# Side-chain substitutions in an antibody Fv modelled against a Rhodanobacteraceae histidine biosynthesis protein

Target sequence: MSVDLRGLNARQLRDLISNAQKRQMELAEENVKQVRERCLKLISDEGLTFDQVFGQGRPKKPAANGDAGSNKKAVAPKYRNPANPLQTWAGRGKRPKWFSDALADGITEAQMYLG

Starting Fv: VH: QVQLQQSGTELMRPGASVKISCKAFGYNFTSHAINWMKQRPGQGLDWIGYIMPRLSSSTNNRKFKGKATLTVDRSSSTAYMELSSLTSEDSAVYYCARTSEEDYGLHYWGQGTLVTVSA VL: DIVLTQSPTYLAVSLGQRATISCRASESVTFKGNSYLHWYQQKPGQPPKLLIYRASNLASGIPARFSGSGSRTDFTLTINPVETDDVATYYCQQNVQVPYTFGSGTKLEIK

Here is the predicted structure of the unmutated complex.
């Protein structure tokens, strides 16, 4: 018993309840975060990417014509995600969400550039 | 209105660890990296690193490898910096700060947290 | 690491005159035409305050008597005219690459 309720008025009780609920949510989020970090580490240790394991609802389709678009894999990446080094972008076409997110977070384009 | 509020002064002994908080108000906490800086008395600023709350991903200055650990708690909109194995060289004011998408400068700063390490 | 060298370390300027502070980078801080070099003002007991972002852009709420110029490795902060409220230490800072670095500072005083 570490909290004495008898000296608190109604406002103080409401504040205590609110803070306790907030702390309970913090502890739950910390557990989710730890599990997420373990999952990300496992994915990285296996040489995979987050998108390969979880996807965004659009699995990679096999080549339709038997002449797989093999030549398109020759483009060297220009940018790398600072939060996940397995994610890269050639600098062409639609900007990846991770690239736009990094810019919004205050990470400069220069920091993501590979040369 | 965007505001960063830091935890109070810490009086510490050598060899201990301390955890400094930086609570964010007035914006979506997951949408901006939190940067940490060190300023020793009468000296300039050292960048410690930043943490991106969206993915709990941090990037640290090599100077602070093994010294500073950056974490976040998204549910409380709070960033943390833990300093380990404290020495007198760790006595400083520590700041958290956030950039803006348009500025890329550090527009919003916490008030600073004084850490004093004495034998 | 990119070293930012500020000059002078100490600057005394008469009220109403122009103050000029230099920041030189050991490597270019310009990427695709954008200079990631920022200027801050710091008064004792306070956090730094952003004055100029990306070399030449005035931050919100900062008086027009502050201006910045330069590119690549050579940058200048100009205060004209200098007022009593400008007594402070000024820092340049780059974030074109990690680690972010600050200049060593220039302390401005009124003669």
């Amino acid at each position: 018993m570490s909290v004495d309720l008898r000296g608190l008025n109604a406002r103080q009780l409401r504040d205590l309840i609110s803070n306790a609920q907030k702390r309970q949510m913090e502890l739950a989020e910390e557990n989710v975060k730890q599990v997420r970090e373990r999952c990300l580490k496992l994915i990285s240790d296996e040489g995979l990417t987050f998108d390969q394991v979880f996807g965004q609802g659009r699995p990679k389709k096999p080549a339709a014509n038997g002449d797989a678009g093999s030549n398109k894999k020759a483009v060297a990446p220009k940018y790398r995600n600072p939060a996940n080094p397995l994610q890269t972008w050639a600098g062409r076409g639609k900007r990846p969400k991770w690239f736009s997110d990094a810019l919004a977070d205050g990470i400069t384009e220069a920091q993501m550039y590979l040369g | 209105q965007v505001q960063l509020q830091q935890s109070g002064t810490e009086l510490m002994r050598p060899g201990a660890s301390v955890k400094i908080s930086c609570k964010a108000f007035g914006y979506n906490f997951t949408s901006h990296a939190i940067n940490w800086m060190k300023q020793r008395p009468g000296q300039g600023l050292d960048w410690i690193g930043y943490i991106m709350p969206r993915l709990s991903s941090s990037t640290n200055n090599r100077k602070f490898k093994g010294k500073a650990t950056l974490t976040v708690d998204r549910s409380s909109s709070t960033a943390y910096m833990e300093l380990s194995s404290l020495t007198s060289e760790d006595s400083a004011v520590y700041y958290c700060a956030r950039t803006s998408e348009e500025d890329y400068g550090l527009h919003y700063w916490g008030q600073g947290t004084l850490v004093t390490v004495s034998a | 690491d990119i070293v930012l060298t500020q000059s002078p370390t100490y600057l005394a300027v008469s009220l109403g005159q122009r103050a000029t502070i230099s920041c030189r980078a050991s490597e270019s801080v310009t990427f695709k035409g954008n200079s990631y070099l920022h200027w801050y003002q710091q008064k004792p007991g306070q956090p730094p305050k952003l004055l100029i972002y990306r070399a030449s852009n005035l931050a919100s709420g900062i008086p027009a008597r502050f201006s910045g110029s330069g590119s690549r490795t050579d940058f200048t902060l100009t205060i004209n005219p200098v007022e009593t409220d400008d007594v402070a230490t000024y820092y340049c800072q780059q974030n074109v690459q990690v680690p972010y670095t600050f200049g060593s500072g220039t302390k401005l005083e009124i003669k």

The target is a histidine biosynthesis protein from Rhodanobacteraceae, or possibly one domain of it. The site centres on the segment from D101 to Y113, with a neighbouring loop contributing Y79 and A83. In the starting model, the heavy chain covers target A83 and D101 through T108, while the light chain meets Y79 and the stretch from T108 to Y113.

Residues are numbered sequentially along each chain, not by an antibody scheme. All structures and effects on binding are computational predictions rather than measurements. Each variant is made from, and compared with, the best design so far, called the baseline.

## Contacts with target Q111 and the A83 loop

Light-chain Y100R is predicted to destabilize the complex. The tyrosine lies against target Q111 and hydrogen-bonds to it, whereas the arginine variant has no reliable pose. Arginine can donate hydrogen bonds, but its flexible, charged chain is probably a poor replacement for the ring. Tyrosine stays.

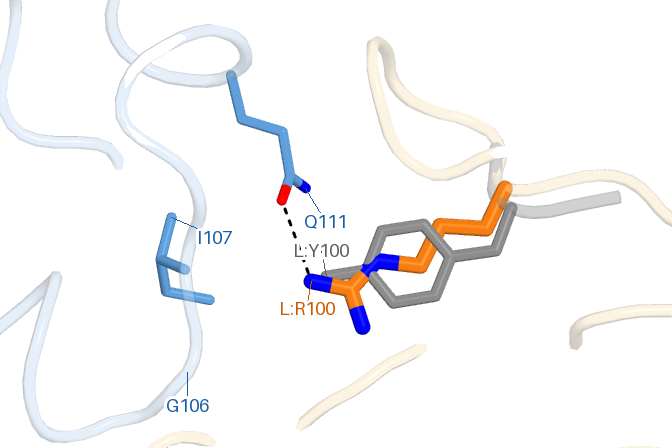
Light-chain Y100R near target G106, I107 and Q111, with the old side chain gray, the new one orange and target residues blue. The close-ups each come from a single predicted structure, whose polar contacts are dashed; the text goes by what most predictions agree on, which may be fewer bonds.

Heavy-chain S57F pushes predicted binding upward. Serine touches only target A83, while phenylalanine covers both P82 and A83, small nonpolar residues that plausibly suit a hydrophobic partner. Elsewhere, heavy-chain H32 gains a hydrogen bond to the backbone of target A104, heavy-chain A33 engages target D105 more fully, and heavy-chain M52 loses contact with A83. This variant becomes the baseline.

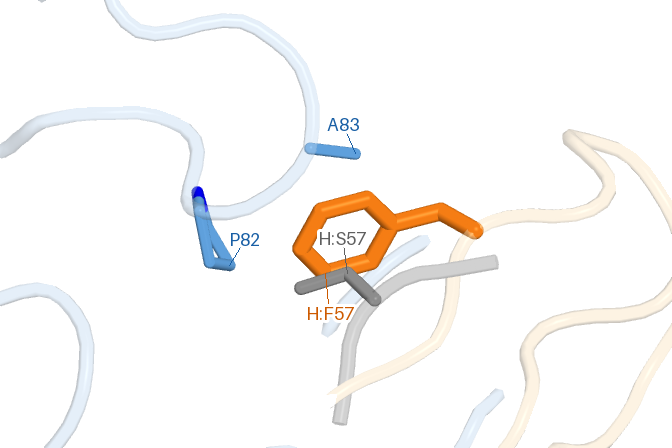
Heavy-chain S57F beside target P82 and A83.

## Heavy-chain CDR2 and light-chain CDR1

Together, heavy-chain S56G + light-chain Y36D impair modelled binding. Heavy-chain position 56 has no persistent target contact with either residue, and light-chain position 36 rests on target T108 with both, so the contacts do not explain the result. Neither substitution is kept.

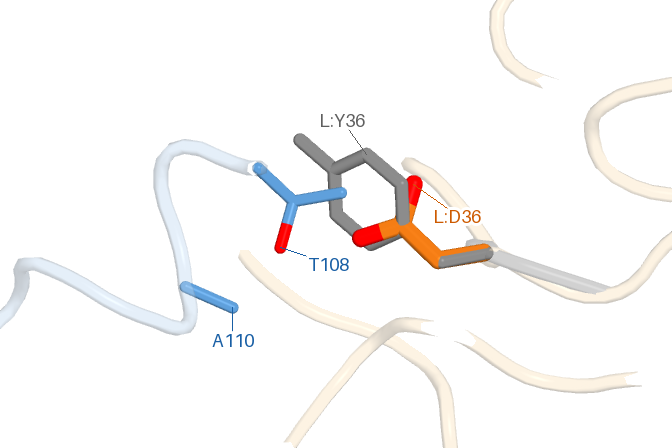
Light-chain Y36D with target T108 and A110, the earlier binder overlaid on the new pose.

The heavy-chain L55F + light-chain F31W variant is expected to bind less tightly than the baseline. Heavy-chain L55 only grazes target A83, but light-chain F31 sits against target E109, A110 and Y113. The variant cannot be placed with confidence. Either larger side chain might crowd the interface, and both are discarded.

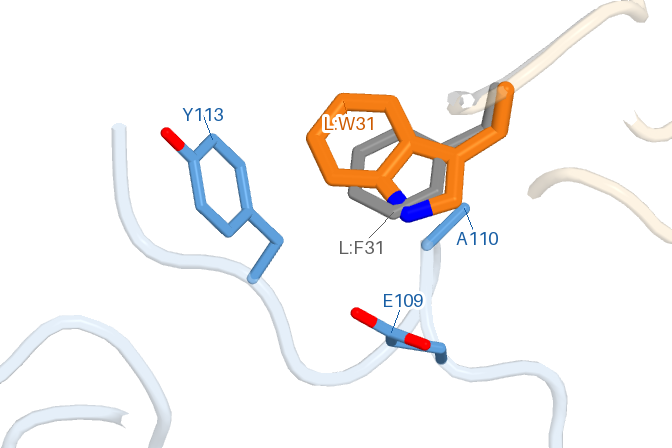
Light-chain F31W with target E109, A110 and Y113, overlaid on the earlier pose.

## Around target A104 to T108

Heavy-chain T99D is computed to be strongly unfavorable. Threonine lies at the edge of contact with target D105 and G106, and the aspartate variant has no dependable pose. A new carboxylate so close to D105 may be repelled, as well as costly to shield from water. Threonine is retained.

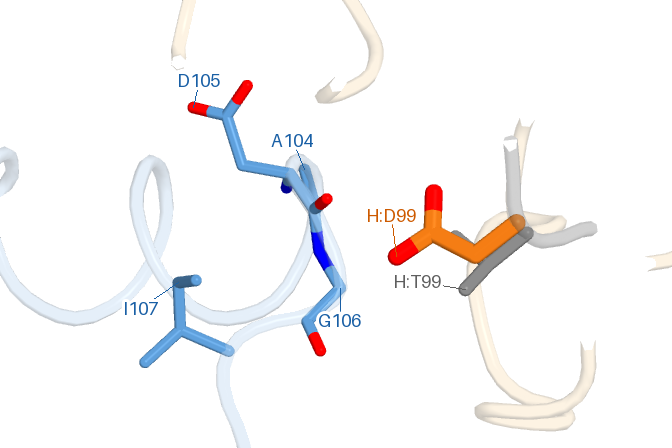
Heavy-chain T99D near target A104, D105, G106 and I107, overlaid on the earlier pose.

Heavy-chain H32Q + Y104R is predicted to weaken the complex. In the baseline, the histidine hydrogen-bonds to the backbone of target A104, and the tyrosine lies across target G106, I107 and T108. The variant's placement is uncertain. Arginine seems ill matched to that uncharged surface, but losing the histidine could also matter. The pair is dropped.

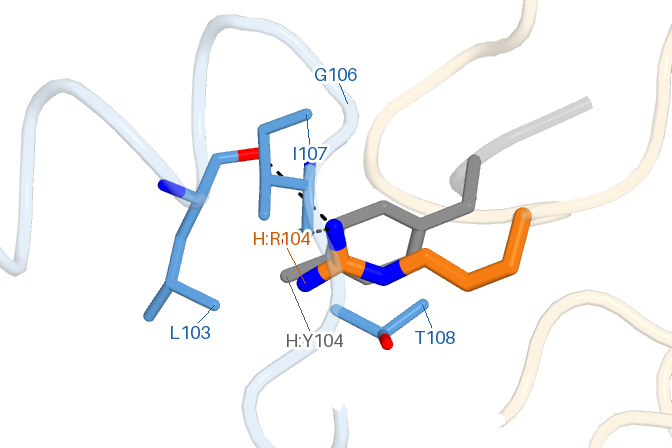
Heavy-chain Y104R beside target L103, G106, I107 and T108.

## The target loop from Y79 to A83

Heavy-chain F57V lowers predicted binding. Valine keeps the contact with target A83 but does not reach P82, suggesting that it is too short to replace the ring here. Heavy-chain M52 regains A83, while heavy-chain A33 loses a hydrogen bond to target D105 and heavy-chain K65 loses a salt bridge to target E46. Phenylalanine remains in the baseline.

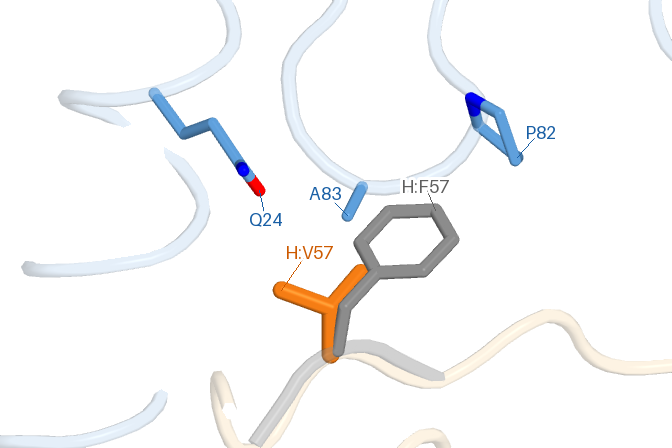
Heavy-chain F57V with target Q24, P82 and A83, the earlier binder overlaid on the new pose.

Introducing heavy-chain Y50F + light-chain K32H impairs binding in the model. Heavy-chain Y50 rests on target I107, and light-chain K32 forms a hydrogen bond to target Y79 and a salt bridge to E109. No reliable pose emerges for the variant. A shorter, mostly neutral histidine is unlikely to preserve the salt bridge, although the missing tyrosine hydroxyl may contribute too. Neither change is adopted.

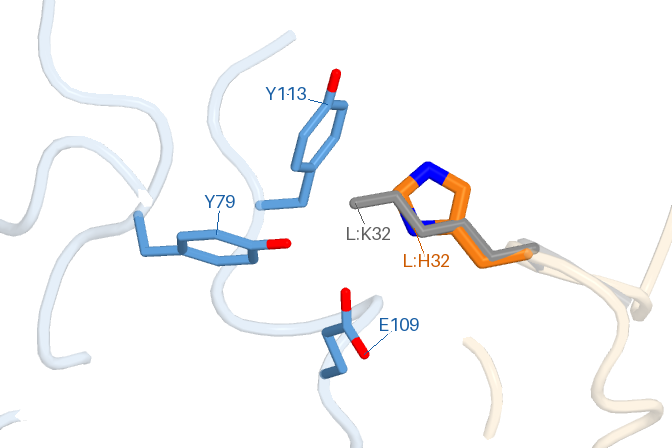
Light-chain K32H near target Y79, E109 and Y113.

## Target D105 and the light-chain aromatic contacts

The heavy-chain A33G + light-chain F31Y variant is expected to bind far less tightly than the baseline. Heavy-chain A33 touches target D105 and hydrogen-bonds to it through the backbone, while light-chain F31 meets target E109, A110 and Y113. The variant has no trustworthy pose, so this pair alone cannot separate the loss of a methyl group from the addition of a hydroxyl. The baseline stands.

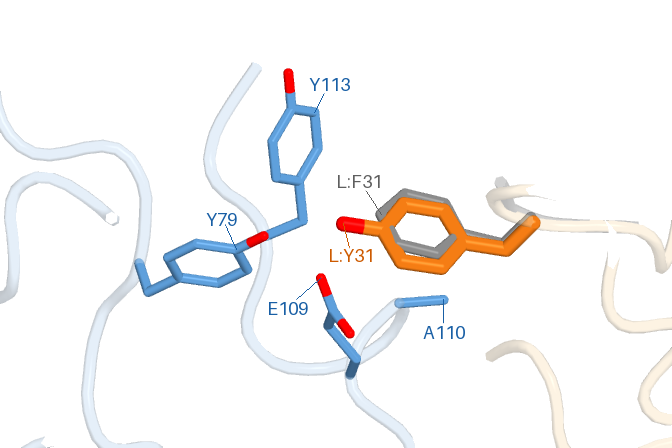
Light-chain F31Y with target Y79, E109, A110 and Y113, overlaid on the earlier pose.

Heavy-chain P53E + L55R is unfavorable by prediction. The proline and leucine make only glancing contact with target D105 and A83, respectively, and the variant's pose is unresolved. Glutamate might repel D105, or removing proline might loosen the loop, but the arginine's share is unknown. Both are set aside.

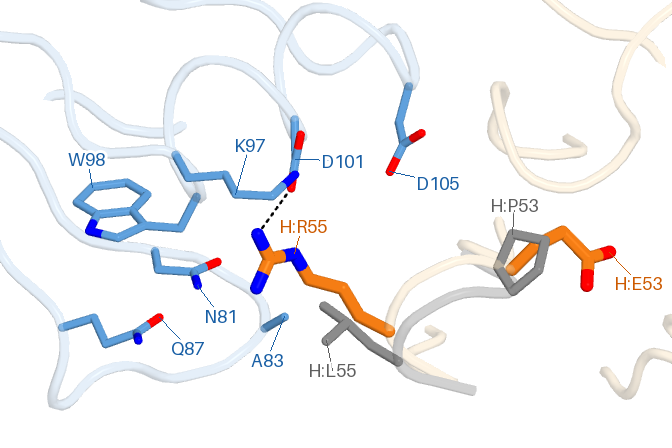
Heavy-chain P53E + L55R near target N81, A83, Q87, K97, W98, D101 and D105.

Light-chain Y100W greatly destabilizes the modelled complex. Tyrosine's packing and hydrogen bond with target Q111 give way to an uncertain pose. Taken with the arginine result, this suggests that the position depends on tyrosine's particular shape and hydroxyl placement, and that aromatic character alone is insufficient. Tyrosine is again kept.

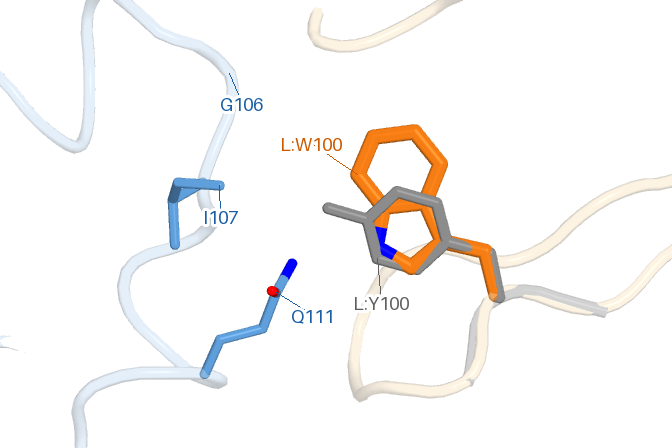
Light-chain Y100W with target G106, I107 and Q111, overlaid on the earlier pose.

## The heavy-chain face over target A102 to T108

Heavy-chain A33G + Y104F raises predicted binding. Glycine gives up alanine's packing on target D105 but preserves the backbone hydrogen bonds, which need no side chain. Phenylalanine retains target G106, I107 and T108 and adds L103, a leucine that may suit a ring without a hydroxyl.

Neither substitution can be credited alone, and both enter the baseline. Because A33G is tolerated here, light-chain F31Y becomes the likelier cause of the earlier pair's large decline.

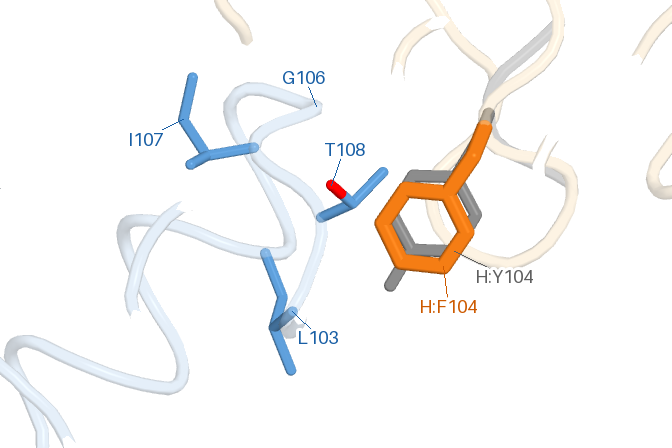
Heavy-chain Y104F beside target L103, G106, I107 and T108.

Heavy-chain M52R improves computed binding. In this baseline, methionine touches target A83, D105 and I107. Arginine exchanges A83 for A102, keeps the other two contacts and forms a salt bridge with D105. The gain probably comes from a long side chain that still packs while presenting a positive charge to the aspartate. It is carried forward.

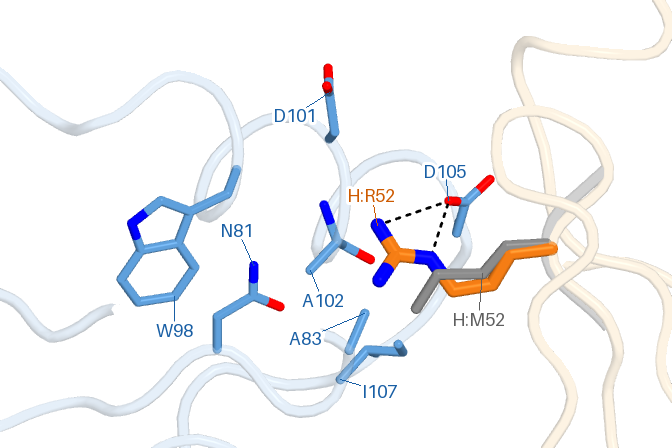
Heavy-chain M52R with target N81, A83, W98, D101, A102, D105 and I107, the earlier binder overlaid on the new pose.

## The light-chain face over target T108 to Y113

The light-chain F31R + V96I variant should, by prediction, bind much less tightly than the baseline. Phenylalanine covers target E109, A110 and Y113, whereas valine only brushes target T108, A110 and Q111. The variant lacks a reliable pose, despite the possibility of pairing arginine with E109. Every variant replacing light-chain F31 has fared worse, which points to the phenyl ring, though each also carries another substitution. Both original residues stay.

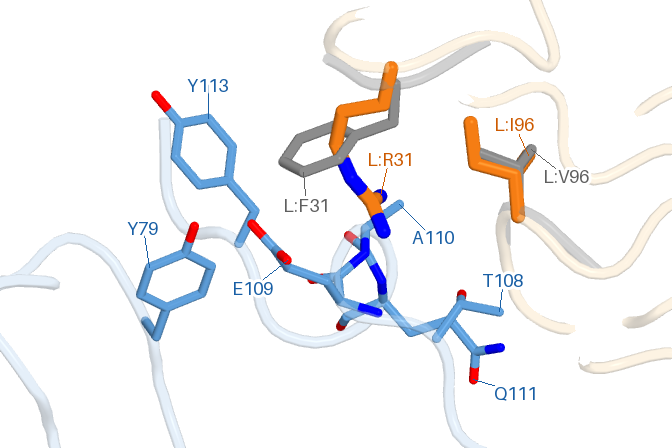
Light-chain F31R + V96I with target Y79, T108, E109, A110, Q111 and Y113, overlaid on the earlier pose.

## Heavy-chain CDR2 and CDR3

Heavy-chain F57I + E101G is favorable in the model. In this baseline phenylalanine touches only target A83, and isoleucine does the same. Heavy-chain position 101 trades a marginal contact with target A104 for one with L103. These small differences do not explain the gain. Removing a negative charge near an acidic stretch of the target may help, but neither substitution is tested alone. The pair joins the baseline.

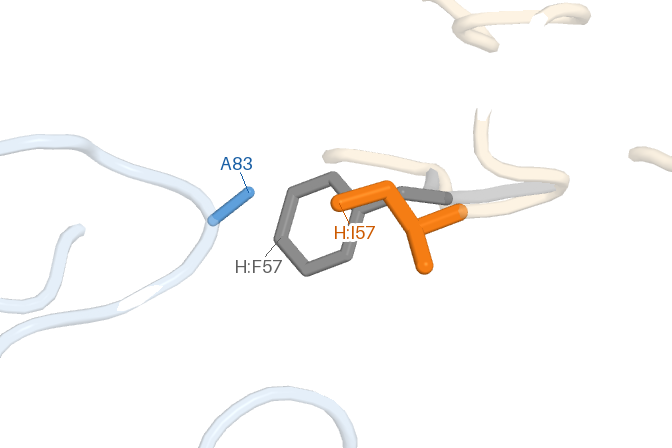
Heavy-chain F57I beside target A83, the earlier binder overlaid on the new pose.

The heavy-chain reversion R52M is predicted to destabilize the complex. Methionine recovers target A83 and still touches D105 and I107, but the A102 contact and the D105 salt bridge disappear. A hydrogen bond regained between light-chain K32 and target Y79 evidently does not compensate. This supports the value of arginine in a second background, and it is retained.

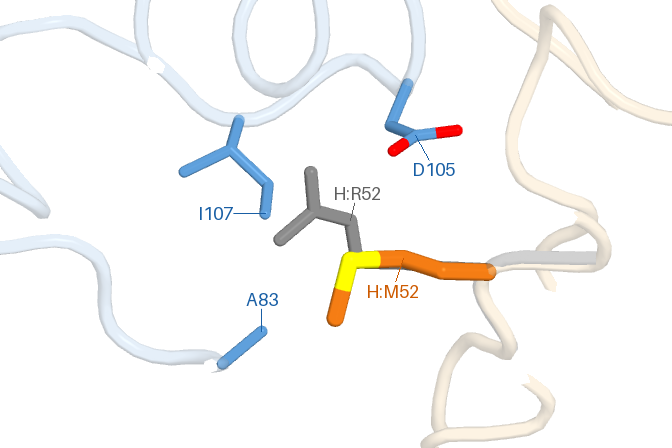
Heavy-chain R52M with target A83, D105 and I107, the earlier binder overlaid on the new pose.

## The complete interface

The best design carries heavy-chain A33G + M52R + S57I + E101G + Y104F and the original light chain. It is predicted to bind far better than the starting Fv, with a confidently modelled interface.

Final Fv: VH: QVQLQQSGTELMRPGASVKISCKAFGYNFTSHGINWMKQRPGQGLDWIGYIRPRLSISTNNRKFKGKATLTVDRSSSTAYMELSSLTSEDSAVYYCARTSGEDFGLHYWGQGTLVTVSA VL: DIVLTQSPTYLAVSLGQRATISCRASESVTFKGNSYLHWYQQKPGQPPKLLIYRASNLASGIPARFSGSGSRTDFTLTINPVETDDVATYYCQQNVQVPYTFGSGTKLEIK

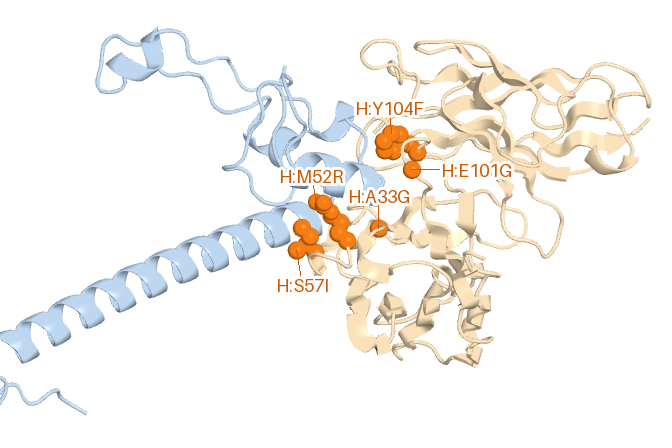
The final complex, with the target pale blue, the binder pale orange and side chains that differ from the start shown as orange spheres.

The predictions favor positive charge facing the target's acidic helix. Heavy-chain R52, the best-supported substitution, pairs with target D105, and heavy-chain R54 pairs with both D101 and D105. Backbone hydrogen bonding from heavy-chain position 33 to D105 works with alanine or glycine. Outlying salt bridges join heavy-chain K65 to target E46 and heavy-chain E102 to target R95, though neither binder position is varied.

Around this centre, the models favor nonpolar packing. Heavy-chain F104 covers target L103, G106 and T108, and heavy-chain Y50 rests on I107. Heavy-chain position 57, facing target A83, does well with phenylalanine, or with isoleucine alongside heavy-chain E101G, while serine and valine trail phenylalanine. In the light chain, the predictions favor keeping Y100 against target Q111 and, on evidence from paired substitutions only, F31 against E109, A110 and Y113, along with K32 and Y36.

The clearest changes to avoid, according to the predictions, are aspartate at heavy-chain position 99, close to target D105, and arginine or tryptophan at light-chain position 100. Paired variants also caution against enlarging light-chain F31 or putting charge in place of the aromatic rings that line the site.